# Fitting a minibinder to a GCN5-related N-acetyltransferase

An arginine stands beside a patch of leucines on this target, offering both a positive charge and a long carbon stem to lie against. The target is a GCN5-related N-acetyltransferase from Bacillota, possibly one domain of it, and the binder is a 70-residue helical miniprotein. Every structure and binding outcome here comes from modeling, with nothing measured.

Target sequence: MPYLKKIELDDLQELSTMLKDFWKTQQQDVSKGDILEDLRRLLDPKCVSYLIMSDDKQIAGFIYVNDKYGYVNNIEYLYIKDTFRGQGLGSFALLEIKQILMNKGNERVQIEVMPSNTKALKLYHHLGFDSIDTFTLSTKLPGKTKQIELMGFSFKIND

Starting binder: MDEEILERAAEVAKENSGGDISDEIFEEIIDALLDADPEDLQDEAKEFAEDNDISRELFIDFMGAVYLPD

Here is the predicted structure of the unmutated complex.
């Protein structure tokens, strides 16, 4: 029986390690200062942030929701440790956070996904993230691209 | 504990303090933590911070810098 546990100050060491590993999975070159800012934010008692706990009460990951402008709840970070992947814990955390936010009267929850990440997109769609809020459109993408057809228009996405 | 790590962590916390915490306090936290076992370090630092009115944010900066070496 996995569960979400509110992140507390005593989780600082574990959270530090997971944040370092999280940004490594995002293939982004973040500074130590950026990770320290994440630490302060996620450890704030008012932050919507939770440890993802396995049924053996092991810390498997974390989830962070950013309340943008008081009306949009964006799942900013979702991280599962390598050793806990493939056990449905990401799906559990997404469904649980939706329920937590609904119980607070917040029915609008969003998550951003790269169009090329078809595995994550398929998962999110299956879990009920099937409404499109906005598109972020760029004049150029780094790396190789391919064409897709959407709403009668041709777009480029990363390949 | 590695004194070089503690010194760098103190420098990070001092820079972020905005002058609220004296250099003397940072020397004291380093001295207090040199003999701490790694598993006890955070609890000992937390007790020190509480005893010396060090803010939650500054404590997080210090411990984060310990856990995130360059």
């Amino acid at each position: 029986m996995p569960y979400l546990k509110k992140i507390e100050l005593d989780d600082l060491q574990e959270l530090s390690t997971m944040l370092k590993d999280f940004w490594k999975t995002q293939q982004q070159d973040v500074s130590k200062g950026d990770i320290l800012e994440d630490l302060r934010r996620l450890l704030d008692p008012k932050c919507v942030s939770y440890l993802i706990m396995s049924d053996d009460k092991q810390i498997a990951g974390f989830i962070y929701v950013n309340d943008k402008y008081g009306y949009v709840n964006n799942i900013e970070y979702l991280y599962i440790k390598d050793t806990f992947r493939g056990q449905g814990l990401g799906s559990f955390a997404l469904l649980e956070i939706k329920q937590i936010l609904m119980n607070k009267g917040n029915e609008r929850v969003q998550i951003e996904v790269m169009p090329s990440n078809t595995k994550a997109l398929k998962l999110y769609h299956h879990l009920g993230f099937d409404s499109i809020d906005t598109f972020t459109l760029s004049t150029k993408l780094p790396g190789k691209t391919k064409q897709i057809e959407l709403m009668g228009f041709s777009f480029k996405i990363n390949d | 504990m590695d004194e070089e790590i503690l010194e760098r962590a103190a420098e990070v916390a001092k820079e972020n303090s905005g002058g609220d915490i004296s250099d003397e306090i940072f020397e004291e936290i380093i001295d207090a933590l040199l003999d701490a076992d790694p598993e006890d370090l955070q609890d000992e630092a937390k007790e020190f911070a509480e005893d010396n009115d060090i803010s939650r944010e500054l404590f997080i900066d210090f411990m984060g810098a310990v856990y995130l070496p360059d």

That arginine is the target's Arg40, and the leucines are Leu9, Leu12, Leu36, Leu39 and Leu43. The binder meets this mostly helical surface with its third and fourth helices and its tail. Each variant carries mutations in the binder and is compared with the baseline, the best design so far.

## 1. F59M

Binder Phe59, in the fourth helix, rests against the target's Leu9. Does F59M reduce the binder's predicted affinity?

Yes, it reduces it sharply. Met59 leaves Leu9 and only grazes the target's Leu12, although binder Gln42 picks up backbone hydrogen bonds to the target's Asp10 and Gln13. A flexible methionine probably cannot fill the space as the broad, rigid ring does.

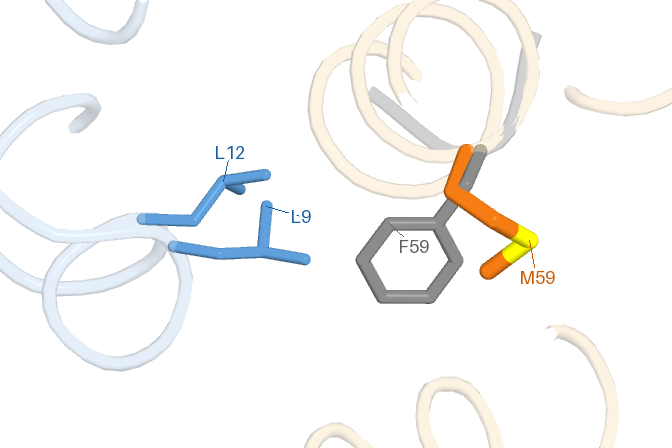
F59M near the target's Leu9 and Leu12, with the old side chain gray, the new one orange and target residues blue. Throughout, dashed lines are the polar contacts of just the one model drawn; the text goes by what most predictions agree on, which may be fewer bonds.

## 2. K46L, R56K and I60F

Binder Lys46 forms a salt bridge with the target's Asp10. Binder Arg56 lies against the target's Leu9 and Pro45 and hydrogen-bonds to the Leu43 backbone, while binder Ile60 nestles among Leu9, Leu12, Leu39, Arg40 and Leu43. Is the K46L, R56K, I60F variant predicted to be the better binder?

No, it is predicted to be far worse. The model cannot place it reliably, so its contacts are unknown. Losing a charge pair, shortening the arginine and crowding a snug site could each contribute.

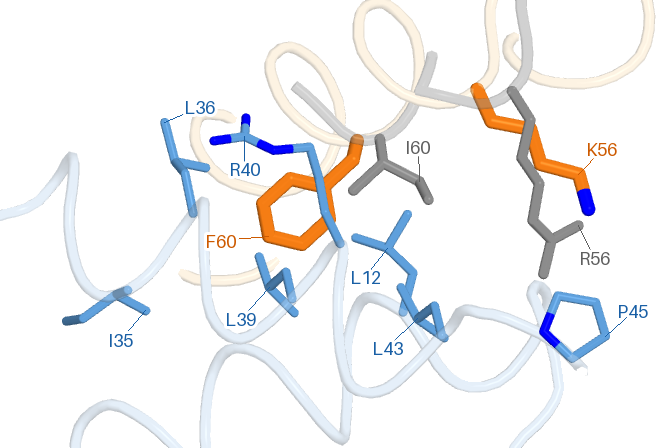
I60F and R56K, laid onto the baseline pose, near target residues including Leu39, Arg40, Leu43 and Pro45.

## 3. R56W, I60M and D61Q

Binder Arg56 and Ile60 cover the target's leucine patch, and neighboring Asp61 leans on the target's Arg40 and pairs with its charge. Suppose someone swaps in R56W, I60M and D61Q. Would that be an upgrade for binding?

No, the prediction is a large downgrade, again without a trustworthy pose. Both this variant and the last replace Arg56 and Ile60, which suggests that their shapes matter, though neither is tested alone.

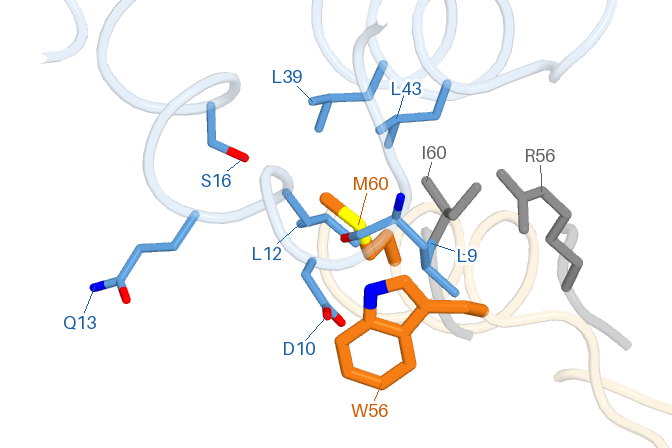
I60M and R56W, laid onto the baseline pose, near target residues including Leu9, Leu12, Leu39 and Leu43.

## 4. Q42F

Binder Gln42, in the third helix, hydrogen-bonds to the backbone of the target's Leu9. Does Q42F weaken the interaction?

No, the modeled interaction tightens. Phe42 gives up the hydrogen bond but lies across the target's Leu9, Asp10 and Leu12. Covering these leucines with a ring is probably worth more than a polar bond that water could also supply. This variant becomes the baseline.

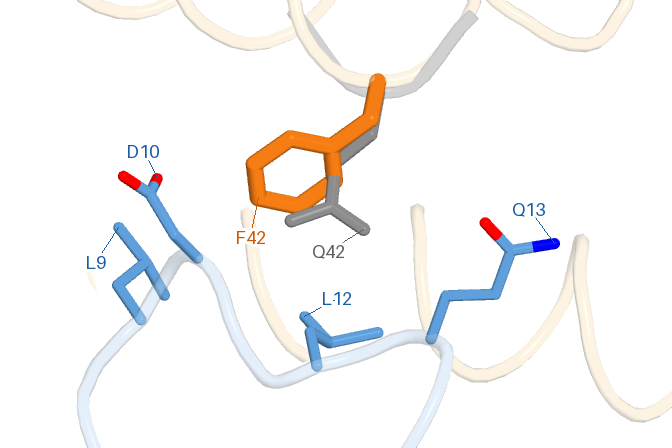
Q42F beside the target's Leu9, Asp10, Leu12 and Gln13.

## 5. D61E, A65D and Y67I

In the binder's fourth helix, Asp61 pairs with the target's Arg40, Ala65 brushes its Lys32 and Leu36, and Tyr67 sits on its Leu12 and Gln13. Are D61E, A65D and Y67I together likely to harm binding?

Yes, they are predicted to be very harmful, and no dependable pose emerges. Aspartate at 65 may put a charge too near the target's Leu36, and isoleucine at 67 lacks the ring's flat face, but the three mutations cannot be separated.

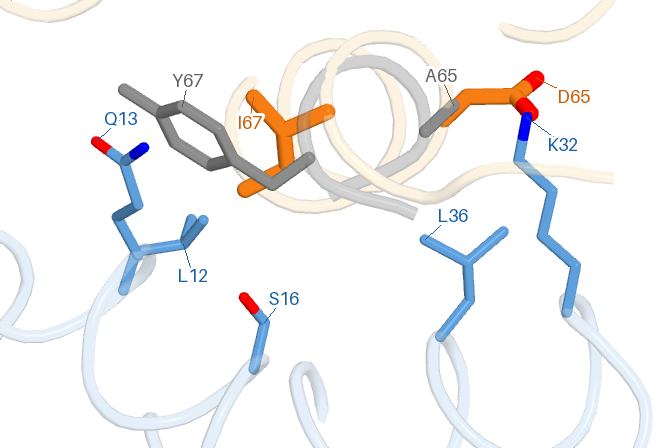
Y67I and A65D near the target's Leu12, Gln13, Ser16, Lys32 and Leu36.

## 6. N16Y

Binder Asn16, in the first helix, only just reaches the target's Arg40. Does N16Y reduce the computed affinity?

Yes, it reduces it. Tyr16 finds no lasting contact, while binder Ala65 gains a backbone hydrogen bond to the target's Lys32. These small shifts do not explain the loss.

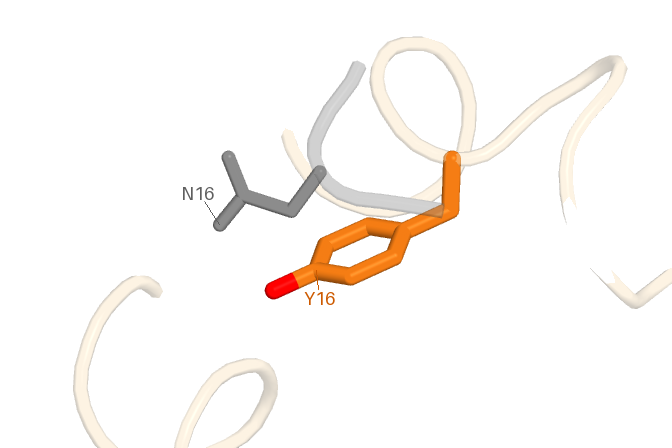
N16Y, with the old binder laid onto the new pose and no target residue close enough to draw.

## 7. Y67F

Binder Tyr67 rests on the target's Leu12 and Gln13. Is the Y67F variant predicted to be the better binder?

No, it is predicted to be comparable. Phe67 touches the same residues, so the ring seems to do the work and the hydroxyl to add little. The baseline remains the Q42F design.

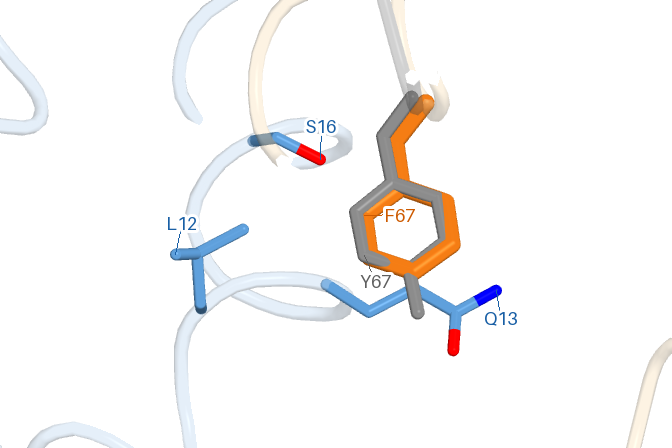
Y67F beside the target's Leu12, Gln13 and Ser16.

## 8. I29L, D61F and Y67F

Binder Ile29, in the second helix, has no regular contact with the target. Binder Asp61 bridges to the target's Arg40, and binder Tyr67 covers Leu12 and Gln13. Suppose someone swaps in I29L, D61F and Y67F. Would that be an upgrade?

Yes, a predicted upgrade. Phe61 loses the salt bridge but lies against both Leu36 and Arg40 of the target, and binder Glu57 also settles against Arg40. Leu29 stays off the interface and Phe67 keeps its partners.

Since Y67F alone changes little, a plausible explanation is that the ring at 61 covers the leucine and the arginine's stem, though no variant isolates D61F. All three mutations join Q42F in the baseline.

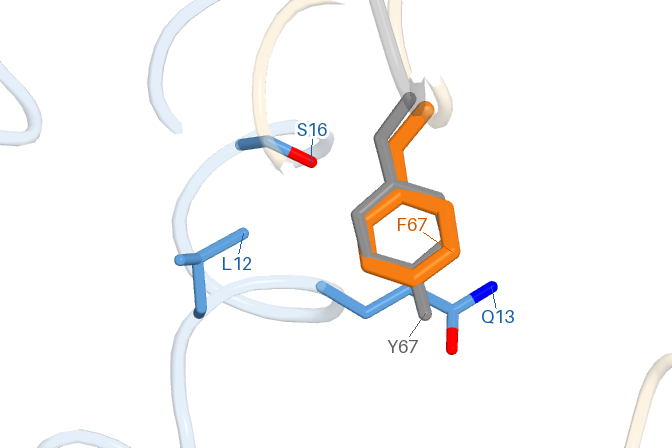
Y67F, one of this variant's mutations, beside the target's Leu12, Gln13 and Ser16.

## 9. N16Y, E50R and D51R

Binder Asn16 now has no stable target contact, and neither do Glu50 and Asp51 in the third helix. Do N16Y, E50R and D51R weaken the interaction?

No, the modeled interaction is essentially unaffected, and the baseline stays. Tyr16 reaches the target's Gly33, and neither arginine finds a partner. The charge reversals probably lie too far from the target to matter.

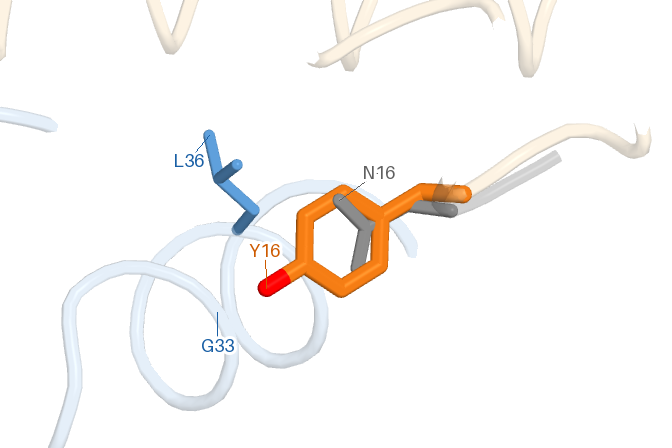
N16Y near the target's Gly33 and Leu36.

## 10. F67Y, P69V and D70F

Binder Phe67 lies on the target's Leu12 and Gln13. In the binder's tail, Pro69 skims the target's Lys32 and Asp70 forms a salt bridge with it. Are F67Y, P69V and D70F likely to harm binding?

Yes, they are predicted to be harmful. Tyr67 and Val69 keep the old contacts, but Phe70 holds on to nothing. Binder Leu68 shifts from the target's Ser16 toward Leu36 and loses its backbone hydrogen bond to Lys32, and binder Ile60 slips off Arg40. Since either ring serves at 67, the tail mutations probably loosen this end of the interface.

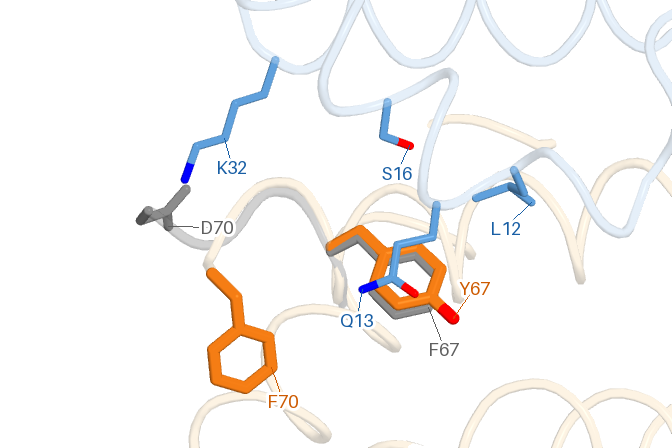
F67Y and D70F near the target's Leu12, Gln13, Ser16 and Lys32.

## 11. V12A, P38S and D70Q

Binder Val12, in the first helix, grazes the target's Lys32 and Leu36. Binder Pro38 sits off the interface, and binder Asp70 pairs with Lys32. Do V12A, P38S and D70Q reduce the predicted affinity?

Yes, by a large margin. Ala12 still brushes Leu36, Ser38 makes no lasting contact, and uncharged Gln70 scarcely reaches Lys32. The lost salt bridge is the likeliest cause, as in the previous variant, but the other mutations may contribute.

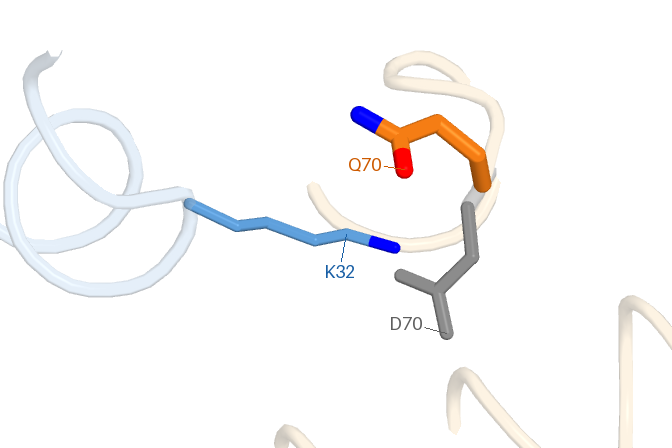
D70Q beside the target's Lys32.

## 12. A32K

Binder Ala32, in the second helix, makes no consistent contact with the target. Is the A32K variant predicted to be the better binder?

No, it is predicted to be comparable and is not kept. The new lysine finds no target partner either, so its charge presumably just meets water.

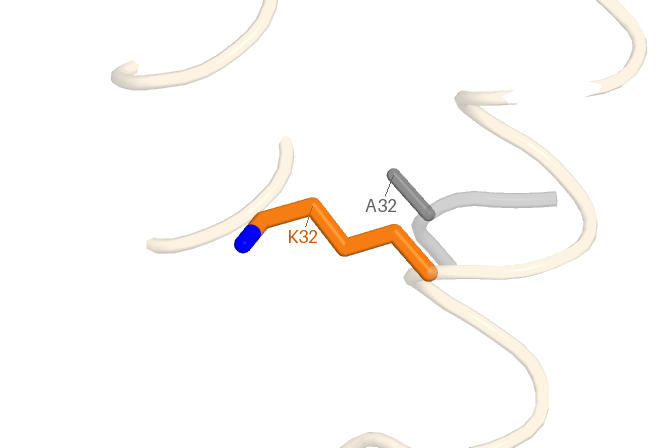
A32K on the binder, with no target residue close enough to draw.

## 13. E7Q, N16Y and P38S

Binder Glu7, Asn16 and Pro38 all lack a firm contact with the target. Suppose someone swaps in E7Q, N16Y and P38S. Would that be an upgrade?

No, the prediction is more of a wash, and the baseline holds. Tyr16 lightly touches the target's Gly33 and the other two stay clear, so little new surface seems to be buried.

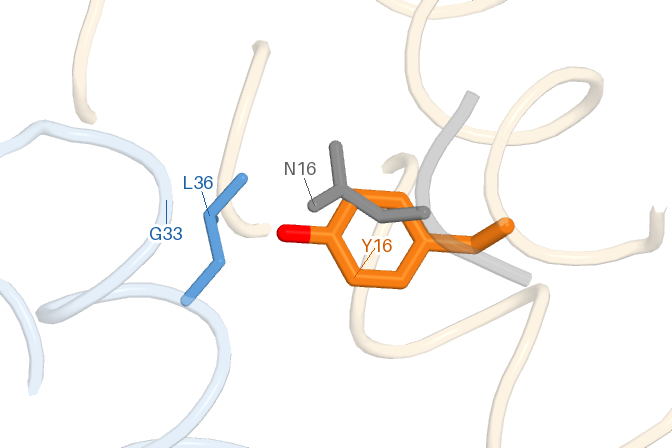
N16Y near the target's Gly33 and Leu36.

## 14. N16Y

Binder Asn16 has no settled partner in the present baseline, which differs from that of variant 6 by I29L, D61F and Y67F. Does N16Y alone weaken the interaction here?

No, the computed interaction is essentially unaffected, and the mutation is not adopted. Tyr16 now grazes the target's Glu37. Its partner changes from variant to variant, suggesting that the ring has no pocket to occupy. Why it costs something only on the earlier baseline is unclear.

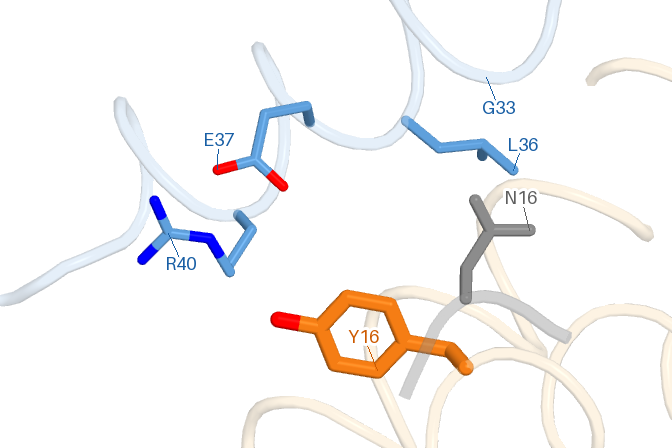
N16Y near the target's Gly33, Leu36, Glu37 and Arg40.

## 15. V12A, E27D and L34E

Binder Val12 brushes the target's Lys32 and Leu36, while Glu27 and Leu34 in the binder's second helix stay off the interface. Are V12A, E27D and L34E likely to harm binding?

No, they are predicted to be neutral, leaving the baseline unchanged. Ala12 skims Leu36, and Asp27 and Glu34 remain clear of the target. Binder Asn16 and Ala65 come to rest on Leu36, and Asn16 hydrogen-bonds to the target's Gly33 backbone. These gains may offset the smaller side chain at 12.

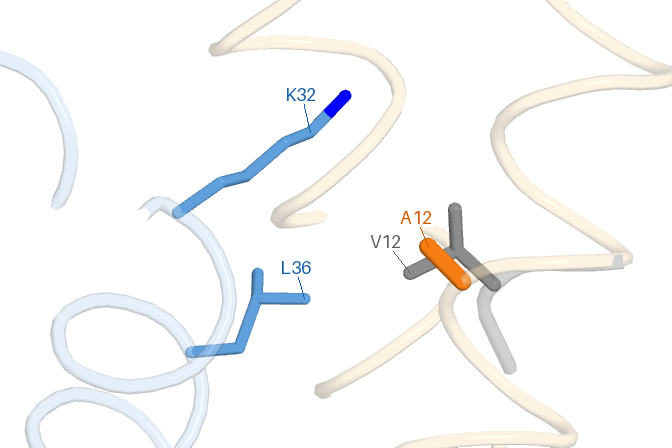
V12A near the target's Lys32 and Leu36.

## 16. N16Y, A45G and R56Q

Binder Asn16 and Ala45 have no regular target contact, whereas binder Arg56 spans the target's Leu9 and Pro45 and bonds to the Leu43 backbone. Do N16Y, A45G and R56Q reduce the predicted affinity?

Yes, they reduce it. Gln56 keeps only Leu9, Tyr16 grazes the target's Arg40, and Gly45 has no partner. With N16Y neutral on this baseline, the shorter reach at 56 is a likely cause, although glycine could also destabilize the third helix.

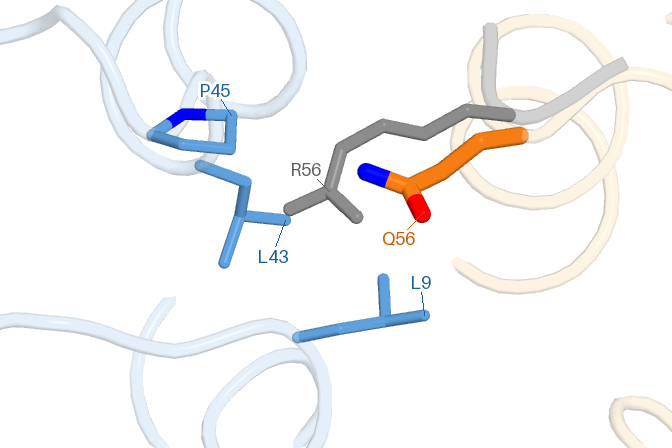
R56Q near the target's Leu9, Leu43 and Pro45.

## 17. P38S

Binder Pro38, in the third helix, has no persistent target contact. Is the P38S variant predicted to be the better binder?

No, it is predicted to be comparable and is not kept. Ser38 stays off the interface too. With V12A also tolerated in variant 15, suspicion for the loss in variant 11 falls further on D70Q, though it is never tested alone.

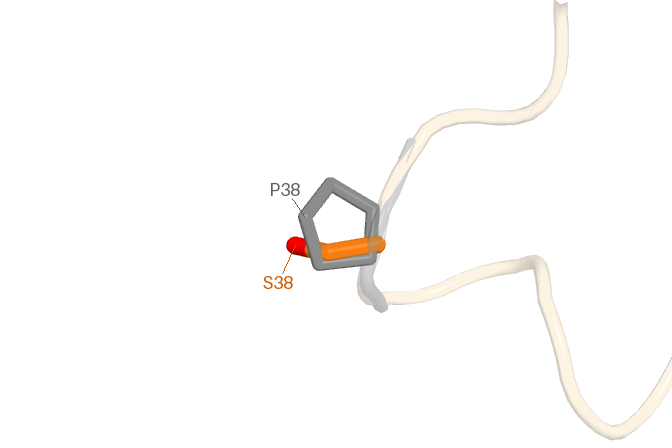
P38S on the binder, with no target residue close enough to draw.

## What this target wants from a binder

The best design is variant 8, carrying I29L, Q42F, D61F and Y67F. It is predicted to bind far better than the starting design, with a confidently modeled interface.

Final binder: MDEEILERAAEVAKENSGGDISDEIFEELIDALLDADPEDLFDEAKEFAEDNDISRELFIFFMGAVFLPD

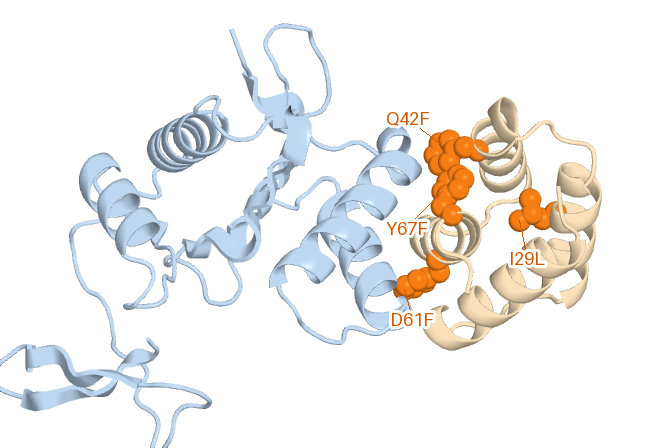
The final complex, with the target pale blue, the binder pale orange and side chains that differ from the start as orange spheres.

The predictions favor broad nonpolar cover for the target's leucines. Single mutations support binder Phe42 over Leu9 and Leu12, and Phe59 against Leu9. Binder Phe61 over Leu36 and Arg40 looks favorable as part of a group, and position 67 accepts phenylalanine or tyrosine. Binder Ile60 sits at the center of the patch, with Met63 on the target's Leu12 and Leu68 against its Ser16, Lys20 and Ile35.

Around the rim, the predictions favor keeping binder Arg56 for its reach to the target's Leu43 and Pro45, and the salt bridges from binder Lys46 to Asp10 and binder Asp70 to Lys32. That evidence comes from combined mutations and is weakest for Lys46.

The modeling argues against methionine at binder position 59 and against combinations that replace Arg56, Ile60 or Asp70, or put aspartate at 65 with isoleucine at 67. Tyrosine at 16 and surface changes away from the interface offer no predicted gain on their own.